# Substitutions in a nanobody against a DUF5615 domain-containing protein

The target is a bacterial DUF5615 domain-containing protein, possibly just one domain of it: MVPLSKVGPNPSDSQIWDFARKHDLVIVSKDADFSDRMIIKSPPPRVVHLRFGIRKATFHTLLARRWPQIESLLKTHKLVNVYADRLEAIG

The starting nanobody, our binder, is numbered sequentially along its chain: QVQLQESGGGLVQAGGSLRLSCKASGISVSTLYMTWYRQAPGKERELVALITPGGSTDTVDSVKGRFTISRDNVQNTVYLEMNNLKPEDTAVYYCNAYDSSDFSFYWGQGTQVTVSS

All structures and binding outcomes here are computed, and none has been checked by experiment.

## Design 1: F103Y+F105L

Relative to the reference (the best design so far, here the starting nanobody), F103Y+F105L seems to strongly disfavor complex formation in the model. Both positions lie in the binder's CDR3 loop. Phe103 rests against target Val28, Leu50 and Phe59, and Phe105 against target Met1, Leu63 and Trp67. The variant has no reliable placement, so we cannot tell whether the added hydroxyl or the lost ring is responsible.

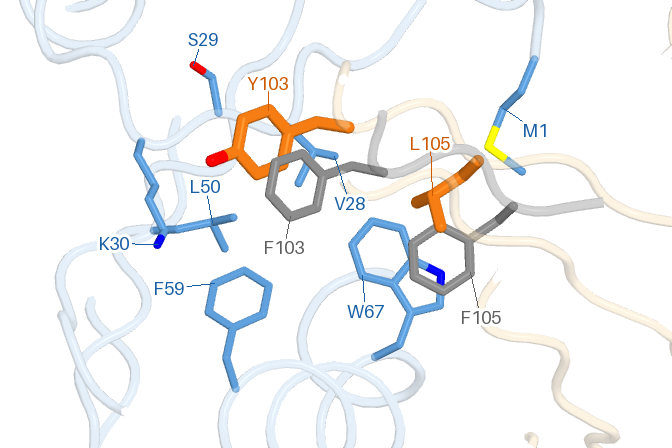
F103Y+F105L near target Val28, Phe59 and Trp67, with old side chains gray, new ones orange and target residues blue. In every panel, a dashed line is a polar contact in that particular model; a bond that most other predictions lack is treated as absent in the text.

## Design 2: S104E+F105N

Following S104E+F105N, the target is predicted to be bound far worse than by the reference. Binder Ser104 only grazes target Met1 and Pro3, whereas Phe105 covers a hydrophobic patch. No convincing complex emerges. Bringing a charge and a polar amide to this oily surface plausibly costs hydration without offering much in return.

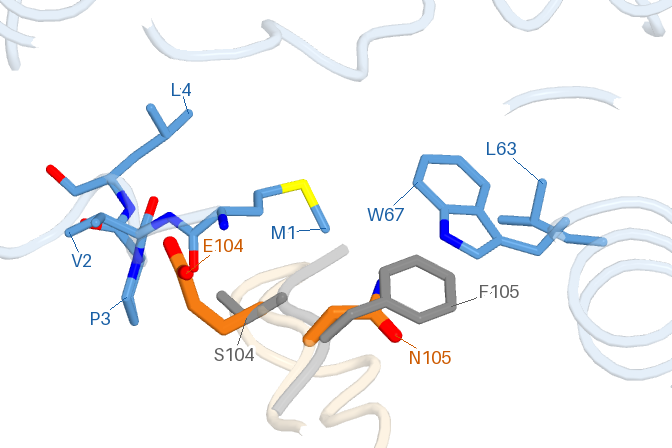
S104E+F105N laid onto the earlier design's pose, near target Met1, Pro3, Leu63 and Trp67.

## Design 3: Y33F+Y98M+F103Y+Y106L

The predicted grip of the Y33F+Y98M+F103Y+Y106L variant neither tightens nor loosens appreciably. In CDR1, Phe33 keeps the contact with target His60 and adds Ala57. In CDR3, Met98 stays against target His60 and Leu63 but cannot make tyrosine's hydrogen bond to His60, which now bonds to the backbone of binder Ser100. Tyr103 gains a hydrogen bond to target Lys30, while Leu106 gives up target Pro3.

Gains and losses may cancel, and the reference stays. Since Tyr103 is tolerated here, F105L becomes the likelier problem in design 1.

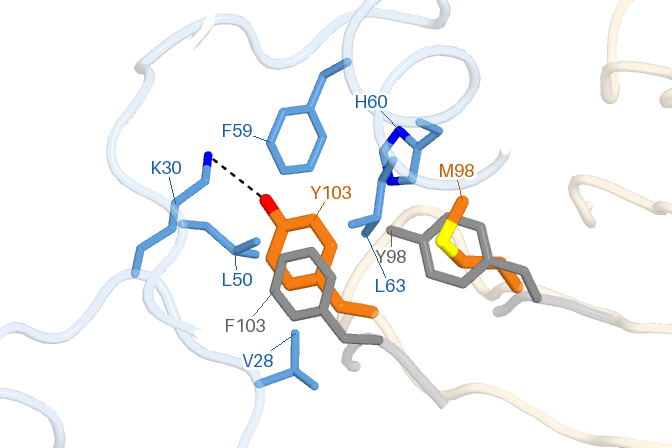
F103Y and Y98M beside target Lys30, Phe59, His60 and Leu63.

## Design 4: T52S+S104L

Relative to the reference, T52S+S104L is predicted to favor complex formation. Binder position 52, in CDR2, merely loses a faint contact with target Thr61. Leu104, however, settles against target Phe19 and Leu25, a hydrophobic surface that serine did not reach.

The whole pose shifts. Binder Phe103 now lies against target Ile16, Ser29 and Phe34, and its backbone bonds to that of target Val28. Binder Tyr98 trades its hydrogen bond to target His60 for one to the Val28 backbone, and the binder's N-terminus meets target Pro3, Leu4 and Lys6. Leu104 is the more plausible driver, though it is not tested alone. Both substitutions are carried forward in the new reference.

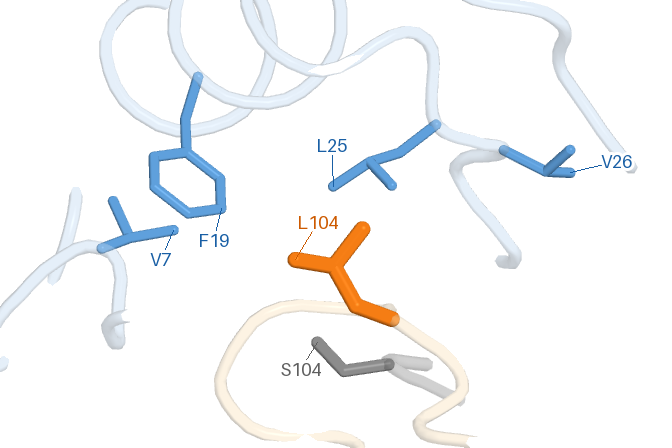
S104L near target Phe19 and Leu25, with the old binder laid onto the new pose.

## Design 5: S101F+F105V

Following S101F+F105V, the target is expected to be bound much worse than by the reference. Binder Ser101 brushes target Lys6, Pro11 and Ile16, while its replacement touches Pro3 instead. Val105 retains target Val28 and Trp67 but loses Leu63. Binder Asp102 gains hydrogen bonds to target Ser5 and Lys6, yet binder Val2 and Tyr106 let go of target Leu4. New hydrogen bonds alone evidently do not guarantee a better design.

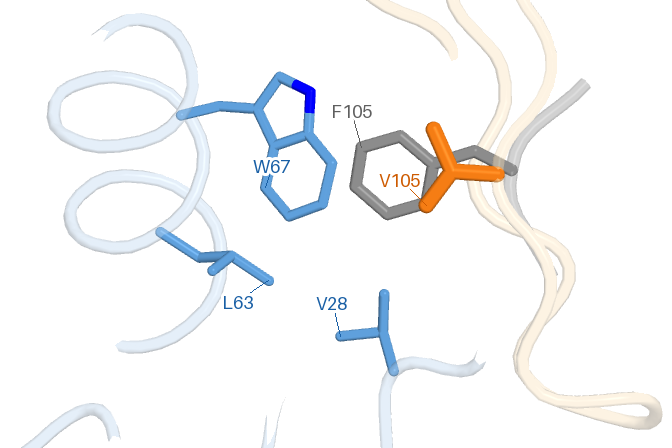
F105V beside target Val28, Leu63 and Trp67.

## Design 6: Y98V+S101W+F103D+L104M

The modelled grip of the Y98V+S101W+F103D+L104M variant loosens sharply, and no dependable pose remains. Valine removes the hydroxyl that binder Tyr98 offers the target's Val28 backbone, and tryptophan adds bulk at 101. Aspartate puts a charge where Phe103 meets target Ile16 and Phe34, and methionine replaces the leucine facing target Phe19 and Leu25. Any of these could contribute.

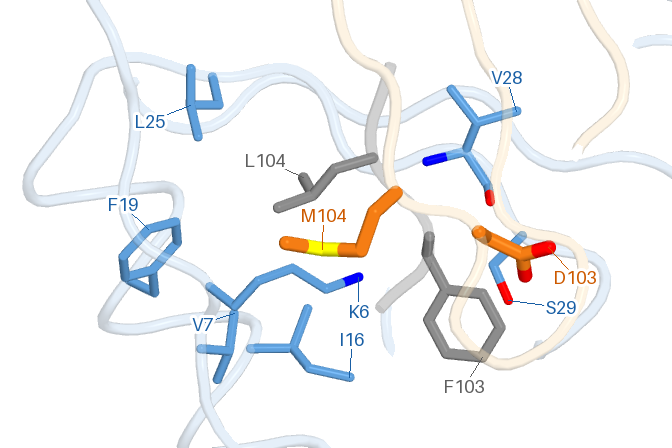
F103D and L104M laid onto the earlier design's pose, near target Ile16, Phe19, Leu25 and Val28.

## Design 7: Y33W+D102R+L104M+F105L

Relative to the reference, Y33W+D102R+L104M+F105L seems to heavily disfavor the predicted complex. Binder Trp33 gains a hydrogen bond to target His60 and a contact with Ala57, but the CDR3 substitutions all give something up. Arg102 loses aspartate's salt bridge to target Lys6, as expected when like charges meet. Met104 keeps target Leu25 but loses Phe19, and Leu105 keeps target Val28 and Trp67 but loses Leu63. The charge reversal is a reasonable suspect, though not an isolated one.

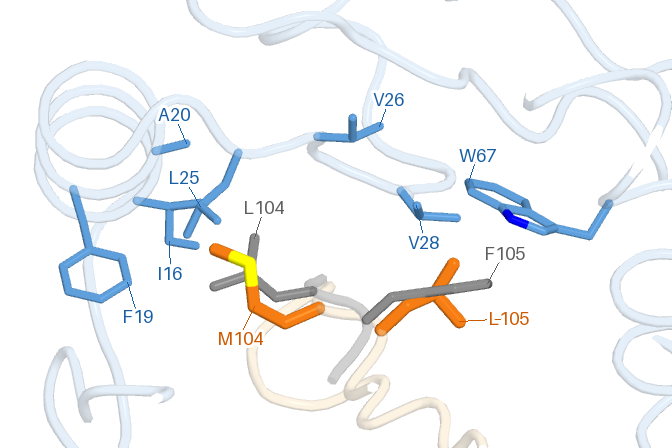
L104M and F105L near target Phe19, Leu25, Val28 and Trp67.

## Design 8: G26Q+T31I+F103Y+F105L

Following G26Q+T31I+F103Y+F105L, the target is predicted to be bound better than by the reference. The CDR1 substitutions do little directly: Gln26 skims target Lys6 as glycine did, and position 31 stays off the target. Tyr103 preserves the contacts of phenylalanine. Leu105 lies against target Val28 and Trp67 and adds a backbone hydrogen bond to Val26, so CDR3 pairs more fully with this target strand. Elsewhere, binder Thr35 and Leu50 engage target His60 and binder Tyr33 reaches Phe59, although contacts with target Leu4 are lost.

The same CDR3 pair fares badly in design 1, before Leu104 and the shifted pose, which suggests that its value depends on context. All four substitutions enter the new reference.

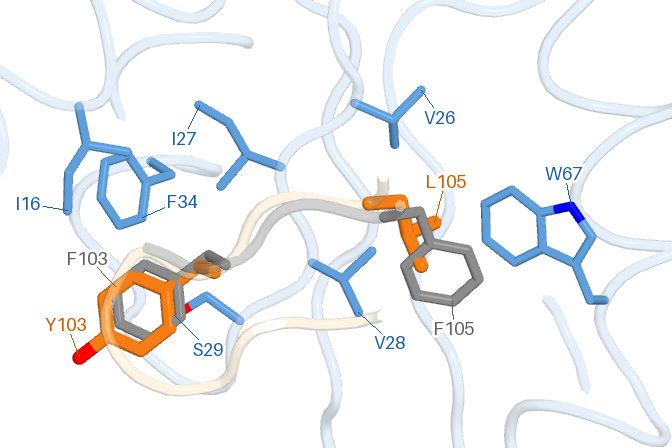
F103Y and F105L beside target Ile16, Val26, Val28, Phe34 and Trp67.

## Design 9: Y103F+L104P

The computed grip of the Y103F+L104P variant loosens drastically, leaving no trustworthy pose. Phenylalanine has already served at binder position 103, so suspicion falls on proline. It removes the leucine covering target Phe19, Leu25 and Ile27, and it constrains the backbone between two binder residues that pair with the target strand.

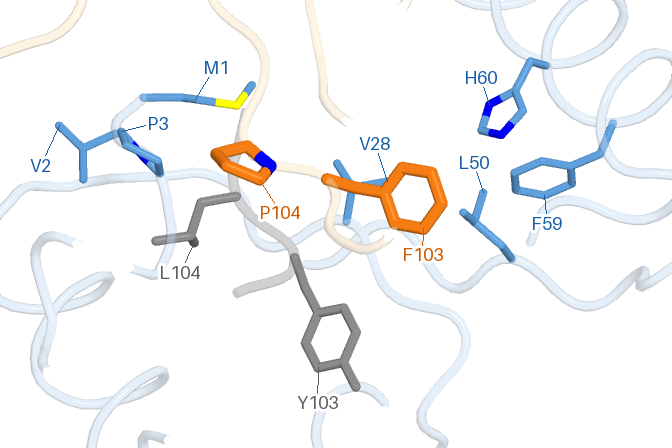
Y103F+L104P with target Met1, Pro3, Val28, Phe59 and His60.

## Design 10: Y33W+D99R

Relative to the reference, Y33W+D99R is predicted to disfavor complex formation. Binder Trp33 keeps target His60 but exchanges Phe59 for Ala57, and binder Ser52 loses its hydrogen bond to His60. In CDR3, Asp99 forms a salt bridge with target Lys6, whereas Arg99 finds no lasting partner. This echoes design 7, but both variants contain Y33W, so the cost of reversing the charge cannot be separated from that of the larger ring.

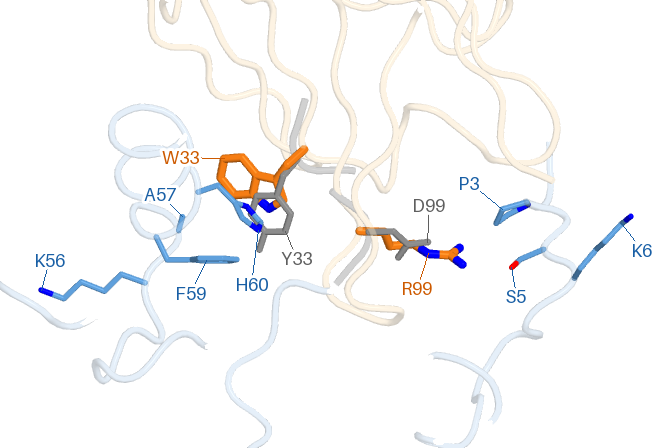
Y33W+D99R near target Lys6, Ala57, Phe59 and His60.

## Design 11: Y103P+L104F

Following Y103P+L104F, the target is expected to be bound worse than by the reference. Binder Phe104 extends leucine's contacts to target Val7, Ile16 and Ala20. Pro103 keeps target Ile16 and the backbone bond to Val28 but loses Ser29 and Phe34. The hydrogen bonds from binder Leu105 to target Val26 and from binder Ser52 to target His60 also disappear. Broader coverage at 104 apparently does not repay these losses.

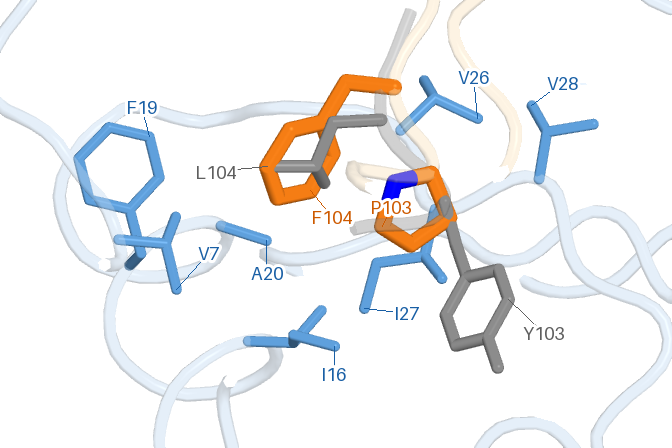
Y103P+L104F among target Val7, Ile16, Phe19, Ala20 and Val28.

## Design 12: L105W+Y106L

The predicted grip of the L105W+Y106L variant loosens greatly. Binder Trp105 leaves target Val26 and Val28 and lies against Met1, Leu63 and Trp67, as Phe105 does in the starting design. Leu106 loses tyrosine's light touch on target Phe19 and Leu25. The pose shifts, and despite some new framework contacts, binder Tyr98 and Ser52 lose their hydrogen bonds to target Val28 and His60. Tryptophan is probably too large to fit beside the paired strand.

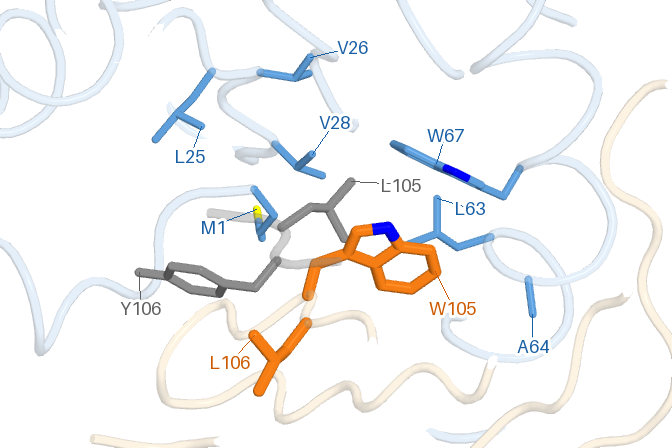
L105W+Y106L near target Met1, Val26, Val28, Leu63 and Trp67.

## Design 13: Y98F+L104K

Relative to the reference, Y98F+L104K seems to strongly disfavor complex formation in the model. The binder adopts a different pose. Phe98, lacking the hydroxyl that bonds to the target's Val28 backbone, moves to target Leu63, Ala64 and Trp67. Lys104 abandons target Phe19, Leu25 and Ile27 and just grazes Met1. A charged side chain suits that hydrophobic patch poorly, but either substitution might dislodge the loop.

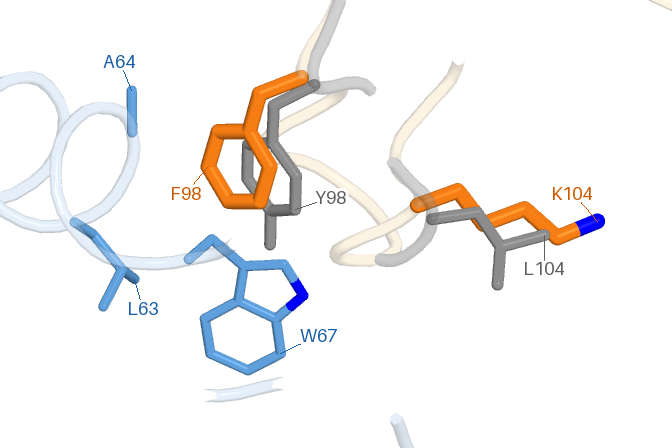
Y98F+L104K with target Leu63, Ala64 and Trp67, the old binder laid onto the new pose.

## Design 14: Y103P+L105F

Following Y103P+L105F, the target is predicted to be bound far worse than by the reference. Binder Pro103 again loses target Phe34, and binder Ser52 again loses its bond to target His60. Phe105 regains target Leu63 but lacks the backbone bond to Val26. Together with design 11, this suggests that an aromatic ring at 103 and continuous strand pairing matter more than extra hydrophobic contact.

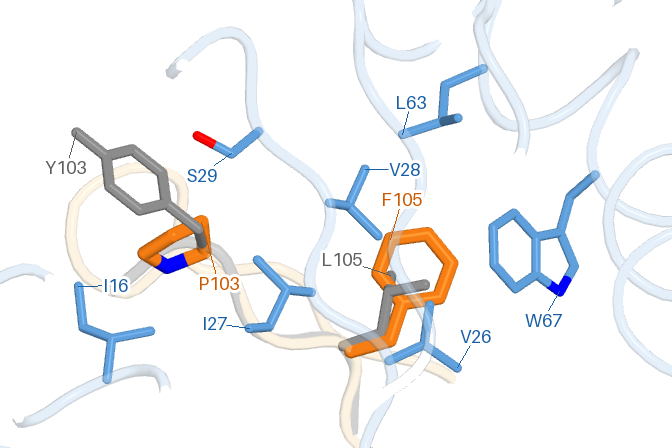
Y103P+L105F beside target Ile16, Val26, Val28, Leu63 and Trp67.

## Design 15: Y98R+Y103R+L104F+Y106I

The modelled grip of the Y98R+Y103R+L104F+Y106I variant loosens severely, with no credible placement on the target. Arginines replace the binder rings that contact target Val28 and Phe59 (from 98) and Ile16 and Phe34 (from 103). Burying these charges is probably costly. Phe104 still allows a complex in design 11 and Tyr106 is peripheral, so those substitutions are weaker suspects.

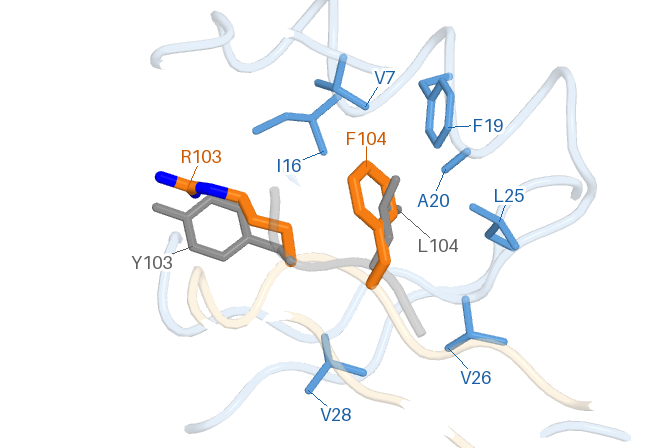
Y103R and L104F near target Ile16, Phe19, Leu25 and Val28.

## Design 16: T57I+D58E

Relative to the reference, T57I+D58E is predicted to favor complex formation. Both positions are in CDR2, and 57 makes no sustained contact with the target before or after. Binder Glu58 keeps aspartate's salt bridge to target Arg65 and also touches and hydrogen-bonds to Thr61. Its extra methylene plausibly supplies the reach, although an indirect effect of Ile57 cannot be excluded. Binder Ser101 gains a hydrogen bond to target Lys6, while binder Tyr37 loses target Pro68. Both substitutions are kept in the new reference.

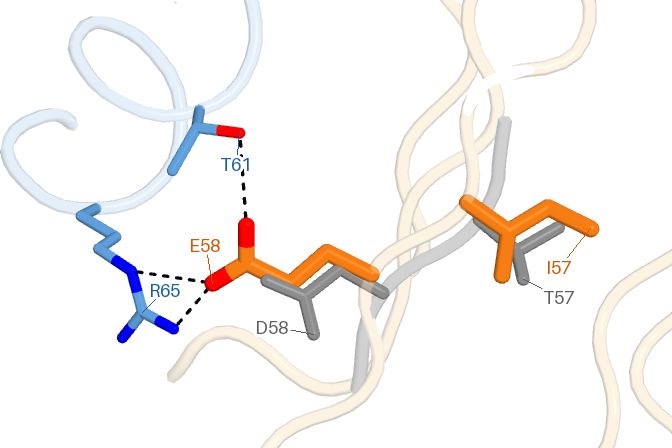
T57I+D58E near target Thr61 and Arg65.

## Design 17: Y33L+L105S

Following Y33L+L105S, the target is expected to be bound much worse than by the reference. No reliable pose is found. Leucine removes the binder ring lying against target Phe59 and His60. Serine could in principle keep the backbone bond to target Val26, but it is too small and polar to cover Val28 and Trp67.

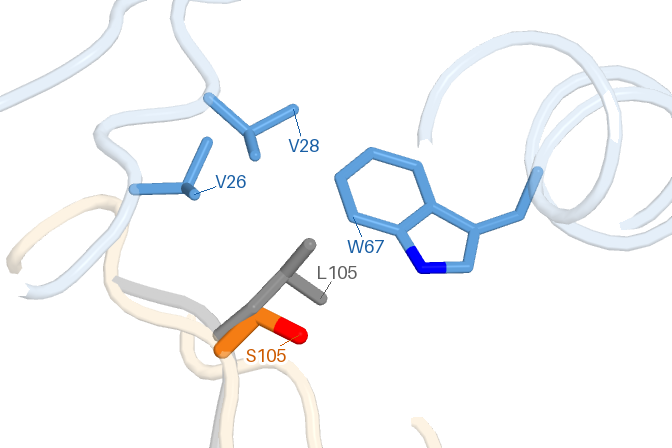
L105S beside target Val26, Val28 and Trp67.

## Design 18: L105S+Y106M

The predicted grip of the L105S+Y106M variant loosens sharply, again without a convincing complex. Binder Tyr106 contacts target Leu25 in the reference, so its replacement may contribute. However, L105S is shared with design 17, which points to the lost hydrophobic side chain at 105 as the likely common cause.

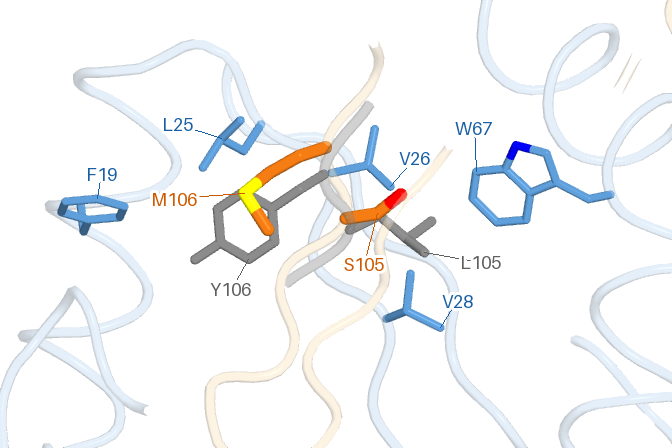
L105S+Y106M near target Leu25, Val26, Val28 and Trp67.

## The final design

Design 16 is the best overall, carrying G26Q+T31I+T52S+T57I+D58E+F103Y+S104L+F105L. It is predicted to bind far better than the starting nanobody, with moderate confidence in the modelled interface.

Its sequence is: QVQLQESGGGLVQAGGSLRLSCKASQISVSILYMTWYRQAPGKERELVALISPGGSIETVDSVKGRFTISRDNVQNTVYLEMNNLKPEDTAVYYCNAYDSSDYLLYWGQGTQVTVSS

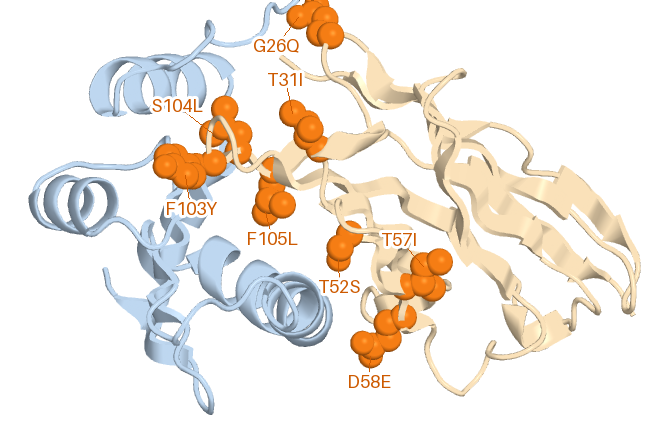
The final complex, with the target pale blue, the binder pale orange and side chains that differ from the start as orange spheres.

## What this target wants from a binder

The predictions favor a CDR3 that pairs with the target strand, using the backbone of binder residues 103 and 105 to bond to target Val28 and Val26. They favor an aromatic ring at 103 against target Ile16 and Phe34, and leucine at 104 against target Phe19, Leu25 and Ile27. In this pose, leucine at 105 suits target Val28 and Trp67, while binder Tyr98 offers a hydroxyl to the Val28 backbone.

Around that core, the favored design meets the target's charges with their opposites: binder Asp99 and Asp102 with target Lys6, binder Glu58 with target Arg65, and framework Arg45 with target Glu71. Binder Tyr33, Thr35, Leu50 and Ser52 surround target His60, and framework Tyr37, Leu47 and Trp107 lie along the target helix bearing Ala64 and Trp67.

The predictions disfavor charge or proline at binder positions 103 and 104, small polar residues or tryptophan at 105, and arginine facing target Lys6. Because every design changes several residues together, these preferences remain inferences, and they are best applied with the surrounding pose in mind.